Side chains at the interface of a minibinder and a CPCC domain protein

The target is a cysteine-rich CPCC domain-containing protein: MKHTCPCCGYKTLDEKPPGTYEICGICFWEDDEVQYRNPDYEGGANAVSLRQARGNFMKMGACDKDSLPFARKPNNEDRRDLKWKVLQERHPVDKQTRKE

The starting design is a helical minibinder of 94 residues: NNDEEAKRKFKVQVKIDQVKGALGNIKKYLKGLRKTDSEDEKKWYKMAIGYQIKKAFFLIEELEEEAGEEDKEEIEEFLKILKELEEEYLKLIN

Here is the predicted structure of the unmutated complex.
């Protein structure tokens, strides 16, 4: 059973996020628990934050520019989470301060 | 003092977890590289493994400078495993 990548929303992960450190085969996002829980935290396992990575994926198809060579385009065999939401709604934690 | 020590321990533990993740990924991707007949998948695995190896070495180097004695043995084990995995990788890609 594949699980939803926090960055691109496709079911690419073998283990359930957060904190698996697994790399998504579509957008190349690495599942860092700190960045999952604090979407604006930069400099974790990924140089860009989760919020930045989600926007980057929508624009260029990868979590950041340096990941473009590793990313691939989704195809008709890839499944996106039907309940997938871009980070438009703040988590209660996200409304306060970044966690370190 | 206690606050500074707690901050150091947290940062060290985060890096330890990142190294564990990288080692797990390298092992998984090496298995995938050995099994696949797809040239596109081989290319992805090779790039991902190479990236993870470089990242793991960098993190271990930082850990060797930042970690206390309580973590030293674990970090030494990470380095041993990483070198073994790198050797396997290099044999596969020539």

The site on the target combines strand residues Y21, E22, I23, F28 and E30, helix residues V34 and F70, and loop residues including D14, T20, G25, Y41, G44 and A45. All structures and binding outcomes here come from computational prediction, and none has been measured. Each step makes one edit to the binder in the template, meaning the best design so far.

What happens with D17M, in helix 1? The prediction is about level with the template. Methionine rests against target Y21 as aspartate does, and binder Q18 gains contact with target G44 and A45. Neither this nor the removal of a charge brings a clear benefit, so D17 stays.

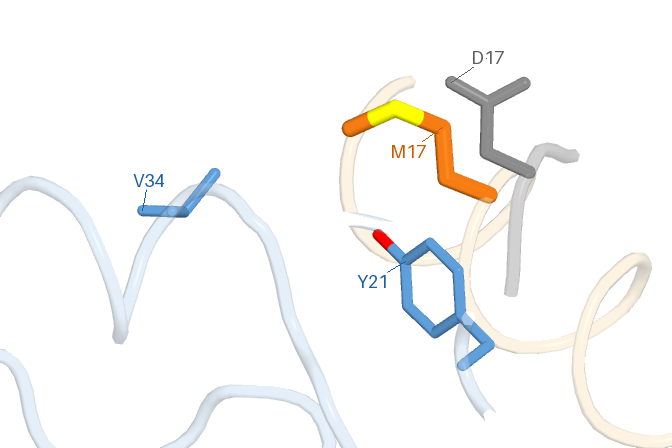
D17M beside target Y21 and V34, with the old side chain in gray, the new one in orange and target residues in blue. Dashes in these pictures mark polar contacts in a single prediction; only those that persist from model to model count as bonds in the text.

How does N25R, further along helix 1, fare? It comes out behind in the prediction. Asparagine hydrogen-bonds to the backbone of target Y21, whereas the arginine variant cannot be placed reliably on the target. A short amide probably suits this close approach to the strand better than a long, charged side chain. N25 stays.

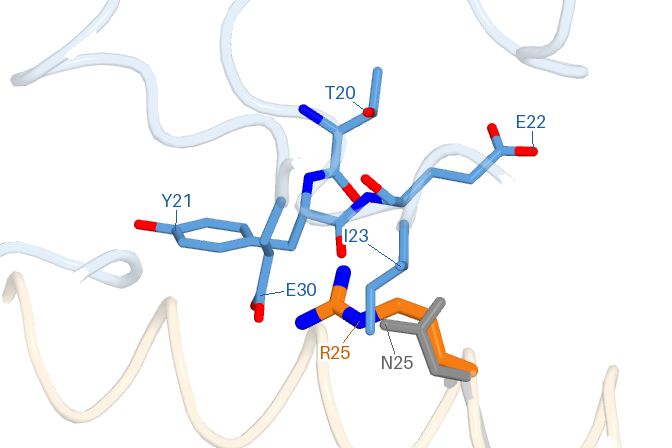
N25R laid onto the earlier design's pose, with target T20, Y21, E22, I23 and E30.

What does K55A do in helix 2? It makes a poorer predicted binder. Lysine forms a salt bridge with target E30 and a hydrogen bond to the backbone of target A45. Alanine's methyl group can do neither, which may be why the variant's binding position is uncertain. The template keeps K55.

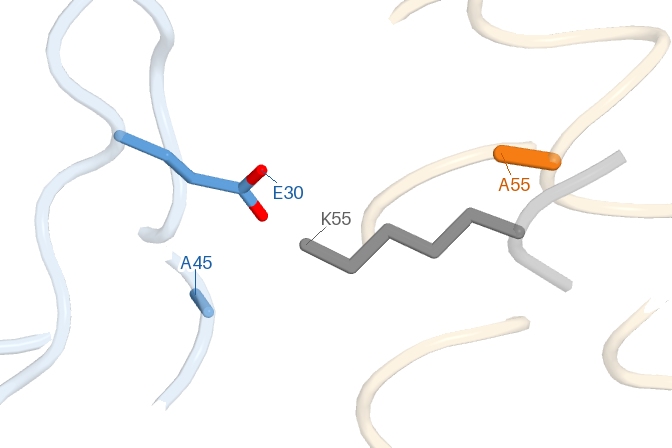
K55A with target E30 and A45.

Where does Q52L, also in helix 2, place the design? Ahead of the template in the prediction. Both side chains lie against target I23, and with leucine present, binder Y51 reaches that residue too. Exchanging a polar amide for hydrocarbon plausibly gives the target's isoleucine a better hydrophobic cover. Q52L is carried forward.

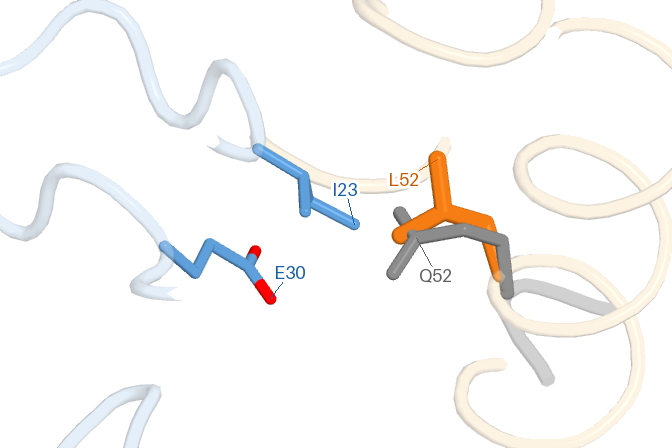
Q52L with target I23 and E30.

What follows from Y29N in helix 1? The design falls far behind in the prediction. In the template, tyrosine hydrogen-bonds to the backbone of target I23, while with asparagine no dependable arrangement of the complex emerges. Asparagine can form hydrogen bonds too, but it is probably too short to make this one. Y29 stays.

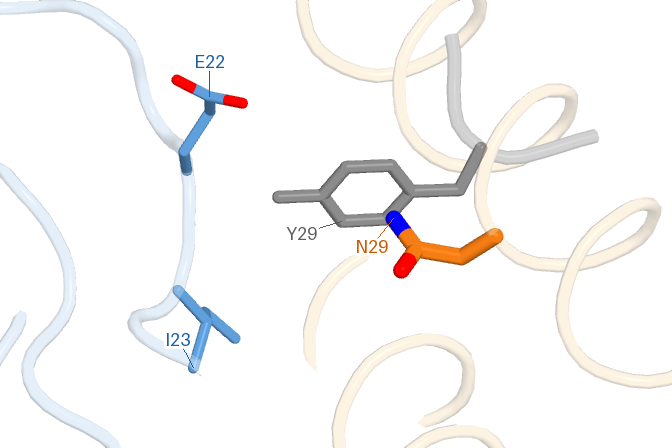
Y29N with target E22 and I23.

How does the design respond to L92A in helix 3? It becomes a better predicted binder. Neither leucine nor alanine keeps up any contact with the target, although binder N25 gains a hydrogen bond to the backbone of target T20. The effect seems indirect, and the contacts do not show how it arises. L92A joins Q52L in the template.

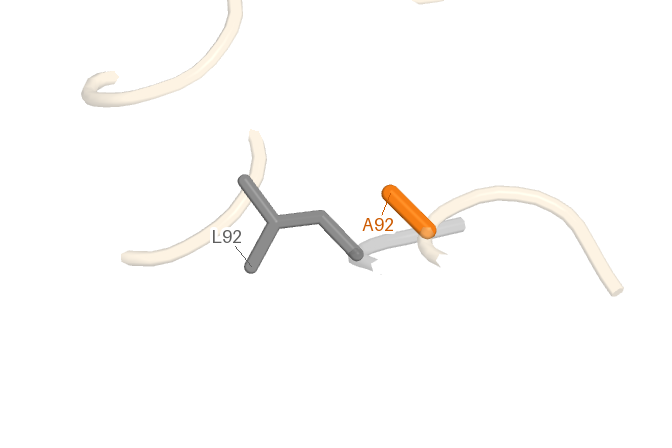
L92A, with no target residue close enough to be drawn.

What is the effect of D17Y in helix 1? This variant is a poorer predicted binder. Aspartate now only grazes target Y21, and tyrosine presses against it more fully. Binder W44 also gains contact with target F28 and a hydrogen bond to the backbone of target F70. However, binder Q18 leaves target Y21, binder N25 loses its bond to target T20, and binder K28 stops leaning on target D14. The losses appear to outweigh the gains, and D17 stays.

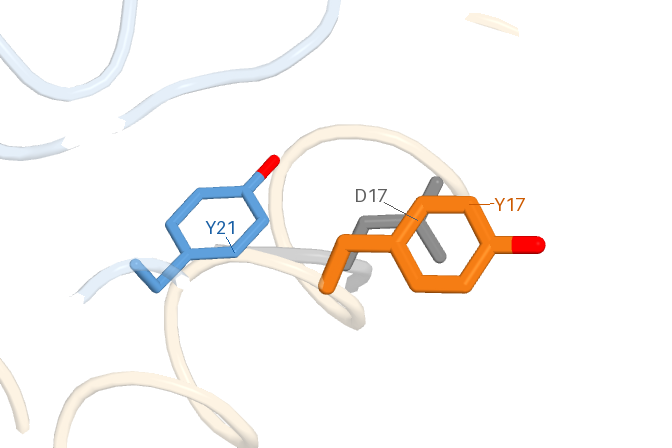
D17Y with target Y21.

How does Y29I compare with the template? It comes out far behind in the prediction. Isoleucine loses the hydrogen bond to the backbone of target I23 and finds no lasting contact of its own. Binder N25 also loses its bond to target T20, though binder W44 gains contact with target F28. Since neither a small polar residue nor a branched hydrophobic one substitutes, tyrosine's reach and hydroxyl together probably matter. Y29 is retained.

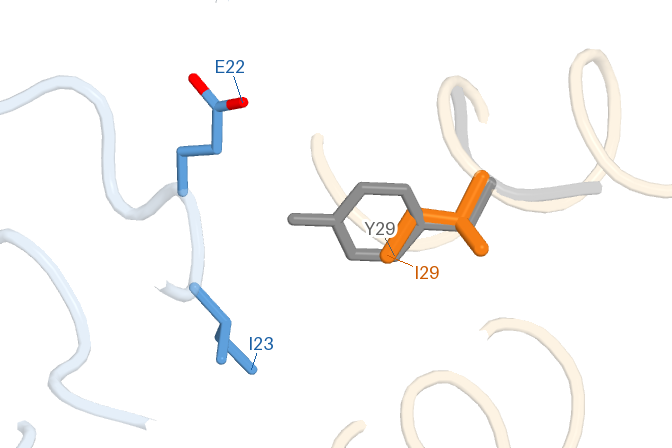
Y29I with target E22 and I23.

What comes of M47I in helix 2? The prediction hardly moves. Flexible methionine spans target F28 and F70, while the shorter isoleucine meets only F70. Contact with the first of these rings seems dispensable at this position, but the edit offers no advantage and M47 stays.

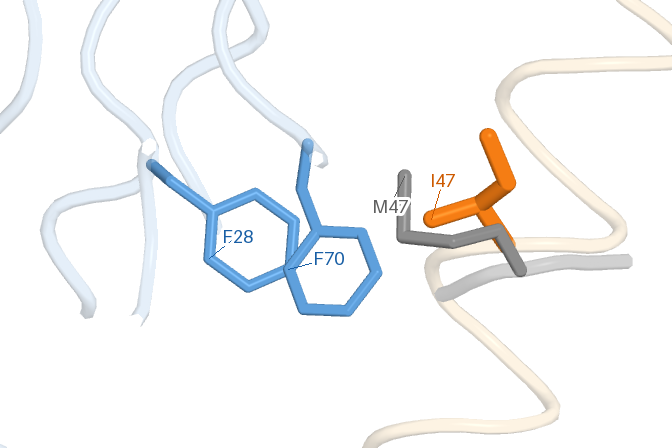
M47I with target F28 and F70.

What does Q18V do in helix 1? It puts the design far ahead in the prediction. Glutamine lies against target Y21 and A45. Valine keeps only the A45 contact, and binder F10 now meets target V34. A compact nonpolar side chain may fit here without the cost of burying an amide, letting this end of the helix settle against the target. Q18V enters the template.

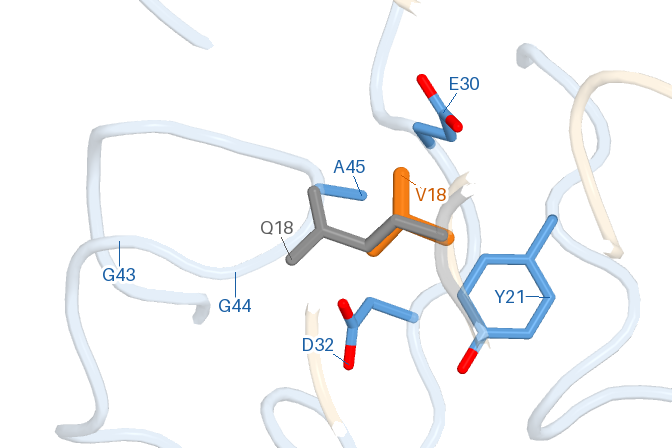
Q18V with target Y21, E30, D32, G43, G44 and A45.

How does D17L fare on this template? The two are about even in the prediction. Aspartate skims target Y21, and leucine skims both Y21 and V34 of the target. Such light contact probably buries too little surface to reward a hydrophobic residue, and the edit is set aside.

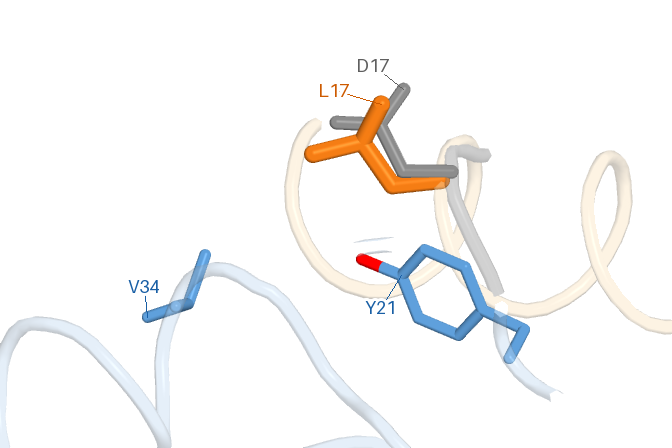
D17L with target Y21 and V34.

What happens with V14L in helix 1? Predicted binding stays much the same. Valine sits against target V34, and the longer leucine extends to target Y41 and G44 as well. There appears to be room for a larger side chain, with little gained by filling it. V14 stays.

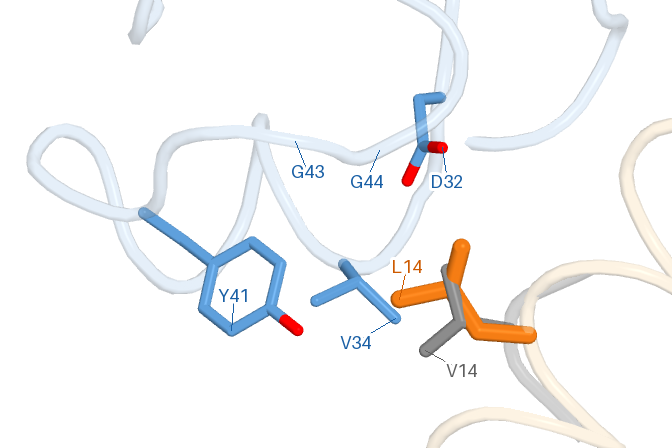
V14L with target D32, V34, Y41, G43 and G44.

Where does F10K, earlier in helix 1, leave the design? Roughly level in the prediction. Phenylalanine covers target V34 and Y41, whereas lysine merely brushes V34. The ring's contacts therefore seem to contribute little, which also cautions against crediting them for the effect of Q18V. The template keeps F10.

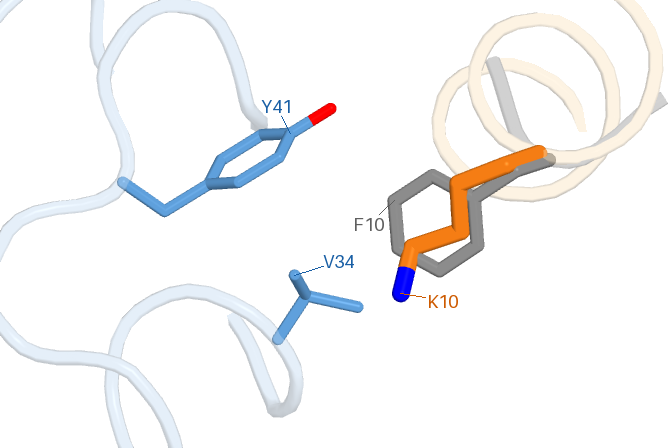
F10K with target V34 and Y41.

What is the result of V18I? It is neither a better nor a poorer predicted binder. Isoleucine keeps valine's contact with target A45 and adds target G44. Both residues are nonpolar and branch near the backbone, and that shared character may count for more than the extra carbon. V18 stays.

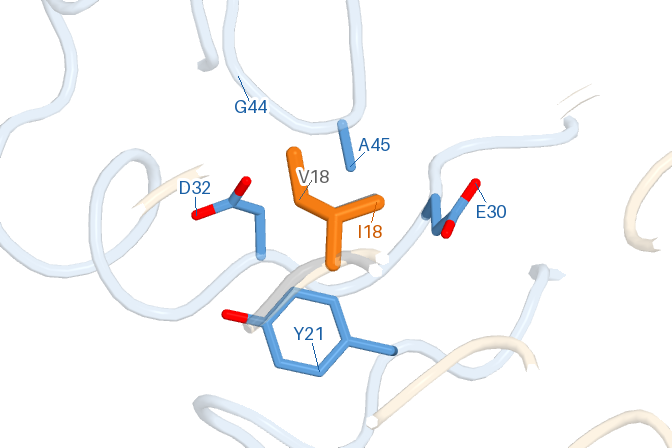
V18I with target Y21, E30, D32, G44 and A45.

How does the design take G21E in helix 1? It drops behind in the prediction. Glycine has only a glancing contact with target Y21, and glutamate rests against that residue. Meanwhile binder N25 loses its hydrogen bond to target T20, and binder K28 loses both its close fit and its salt bridge with target D14. Either bulk or negative charge near an acidic site could be responsible. The binder keeps G21.

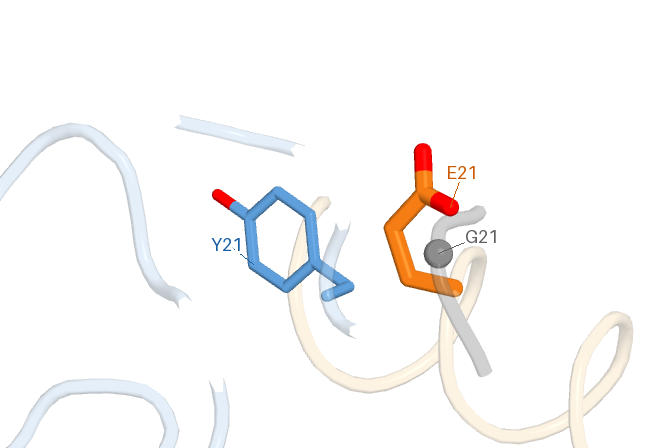
Binder edit G21E with target Y21.

What about G21M, at the same position? This too is a poorer predicted binder. Methionine makes fuller contact with target Y21 than glycine does, and binder V18 reaches target G44, but the same links to target T20 and D14 disappear. Because methionine is uncharged, bulk is the likelier common cause: a long side chain here may prop the helix away from the target. Glycine stays.

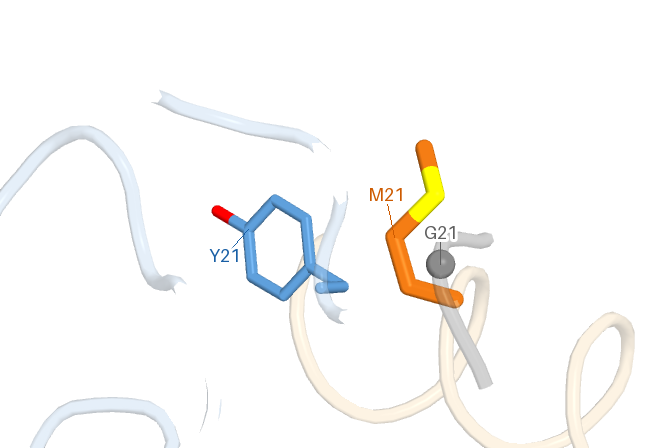
Binder edit G21M with target Y21.

What does V14I change? Very little in the prediction. Isoleucine holds valine's contact with target V34 and adds target Y41. With valine, leucine and isoleucine all comparable, the position seems tolerant of aliphatic shape, and the template is unchanged.

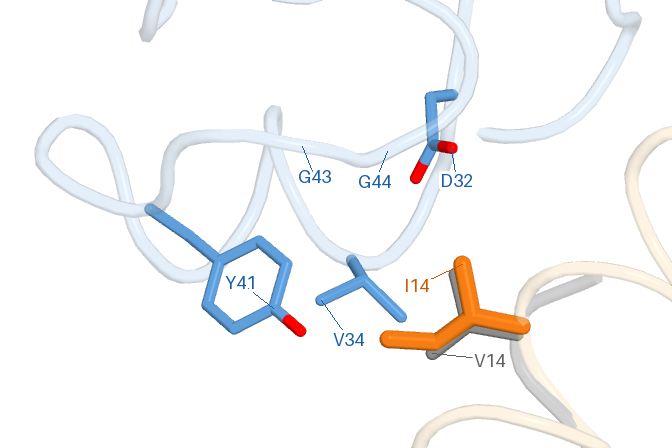
V14I with target D32, V34, Y41, G43 and G44.

How does F10W compare? It is about as good a predicted binder as the template. Tryptophan lies over target V34 and Y41 just as phenylalanine does. Together with the lysine result, this suggests an undemanding position at the rim of the interface. F10 stays.

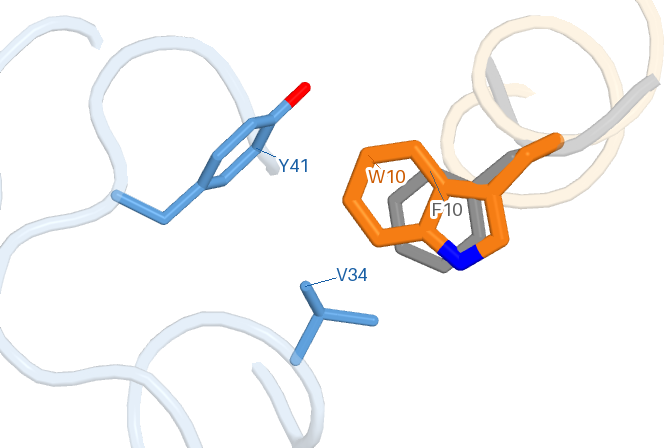
F10W with target V34 and Y41.

What follows from D17F? The prediction is essentially unchanged, and D17 stays. Aspartate grazes target Y21, and phenylalanine only grazes target Y21 and V34. An aromatic ring is thus tolerated here, so the setback with tyrosine may reflect its hydroxyl or the earlier template, which still has Q18. These variants cannot separate the two explanations.

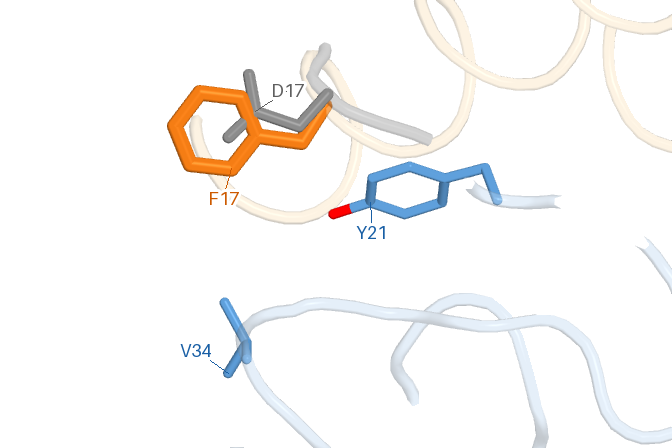
D17F with target Y21 and V34.

The best design of the series carries Q18V, Q52L and L92A, and comes out far ahead of the start in the prediction, with a confidently modelled interface: NNDEEAKRKFKVQVKIDVVKGALGNIKKYLKGLRKTDSEDEKKWYKMAIGYLIKKAFFLIEELEEEAGEEDKEEIEEFLKILKELEEEYLKAIN

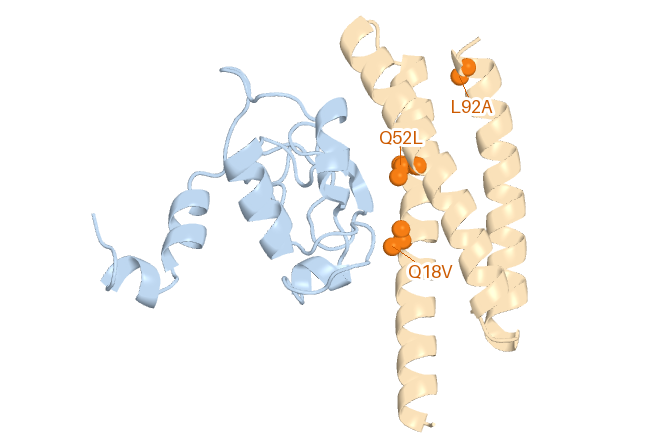
The whole final complex, with the target in pale blue, the binder in pale orange and the side chains that differ from the start as orange spheres.

Against this target, the predictions favor a binder that hydrogen-bonds to exposed backbone and pairs with nearby acids. That means a short amide at binder position 25 for the backbone of target T20 and Y21, and tyrosine at 29 for the backbone of target I23. Lysine at binder position 55 serves target E30 and the backbone of A45. Binder K28 pairs with target D14 and E22, though no edit tests it directly.

Around these polar contacts, the predictions favor nonpolar side chains: valine or isoleucine at binder position 18 against target A45, and leucine at 52 against target I23. Binder W44, M47 and Y51 together cover the patch formed by target I23, G25, F28 and F70. Away from the interface, alanine is preferred to leucine at binder position 92, for unclear reasons.

Binder positions 10, 14 and 47 accept the alternatives tried without benefit, as does 17 apart from tyrosine. The predictions argue against replacing binder Y29, putting arginine at 25, trimming K55 to alanine, or exchanging the glycine at 21 for a long side chain, where added local contact comes with the loss of polar contacts further along the helix.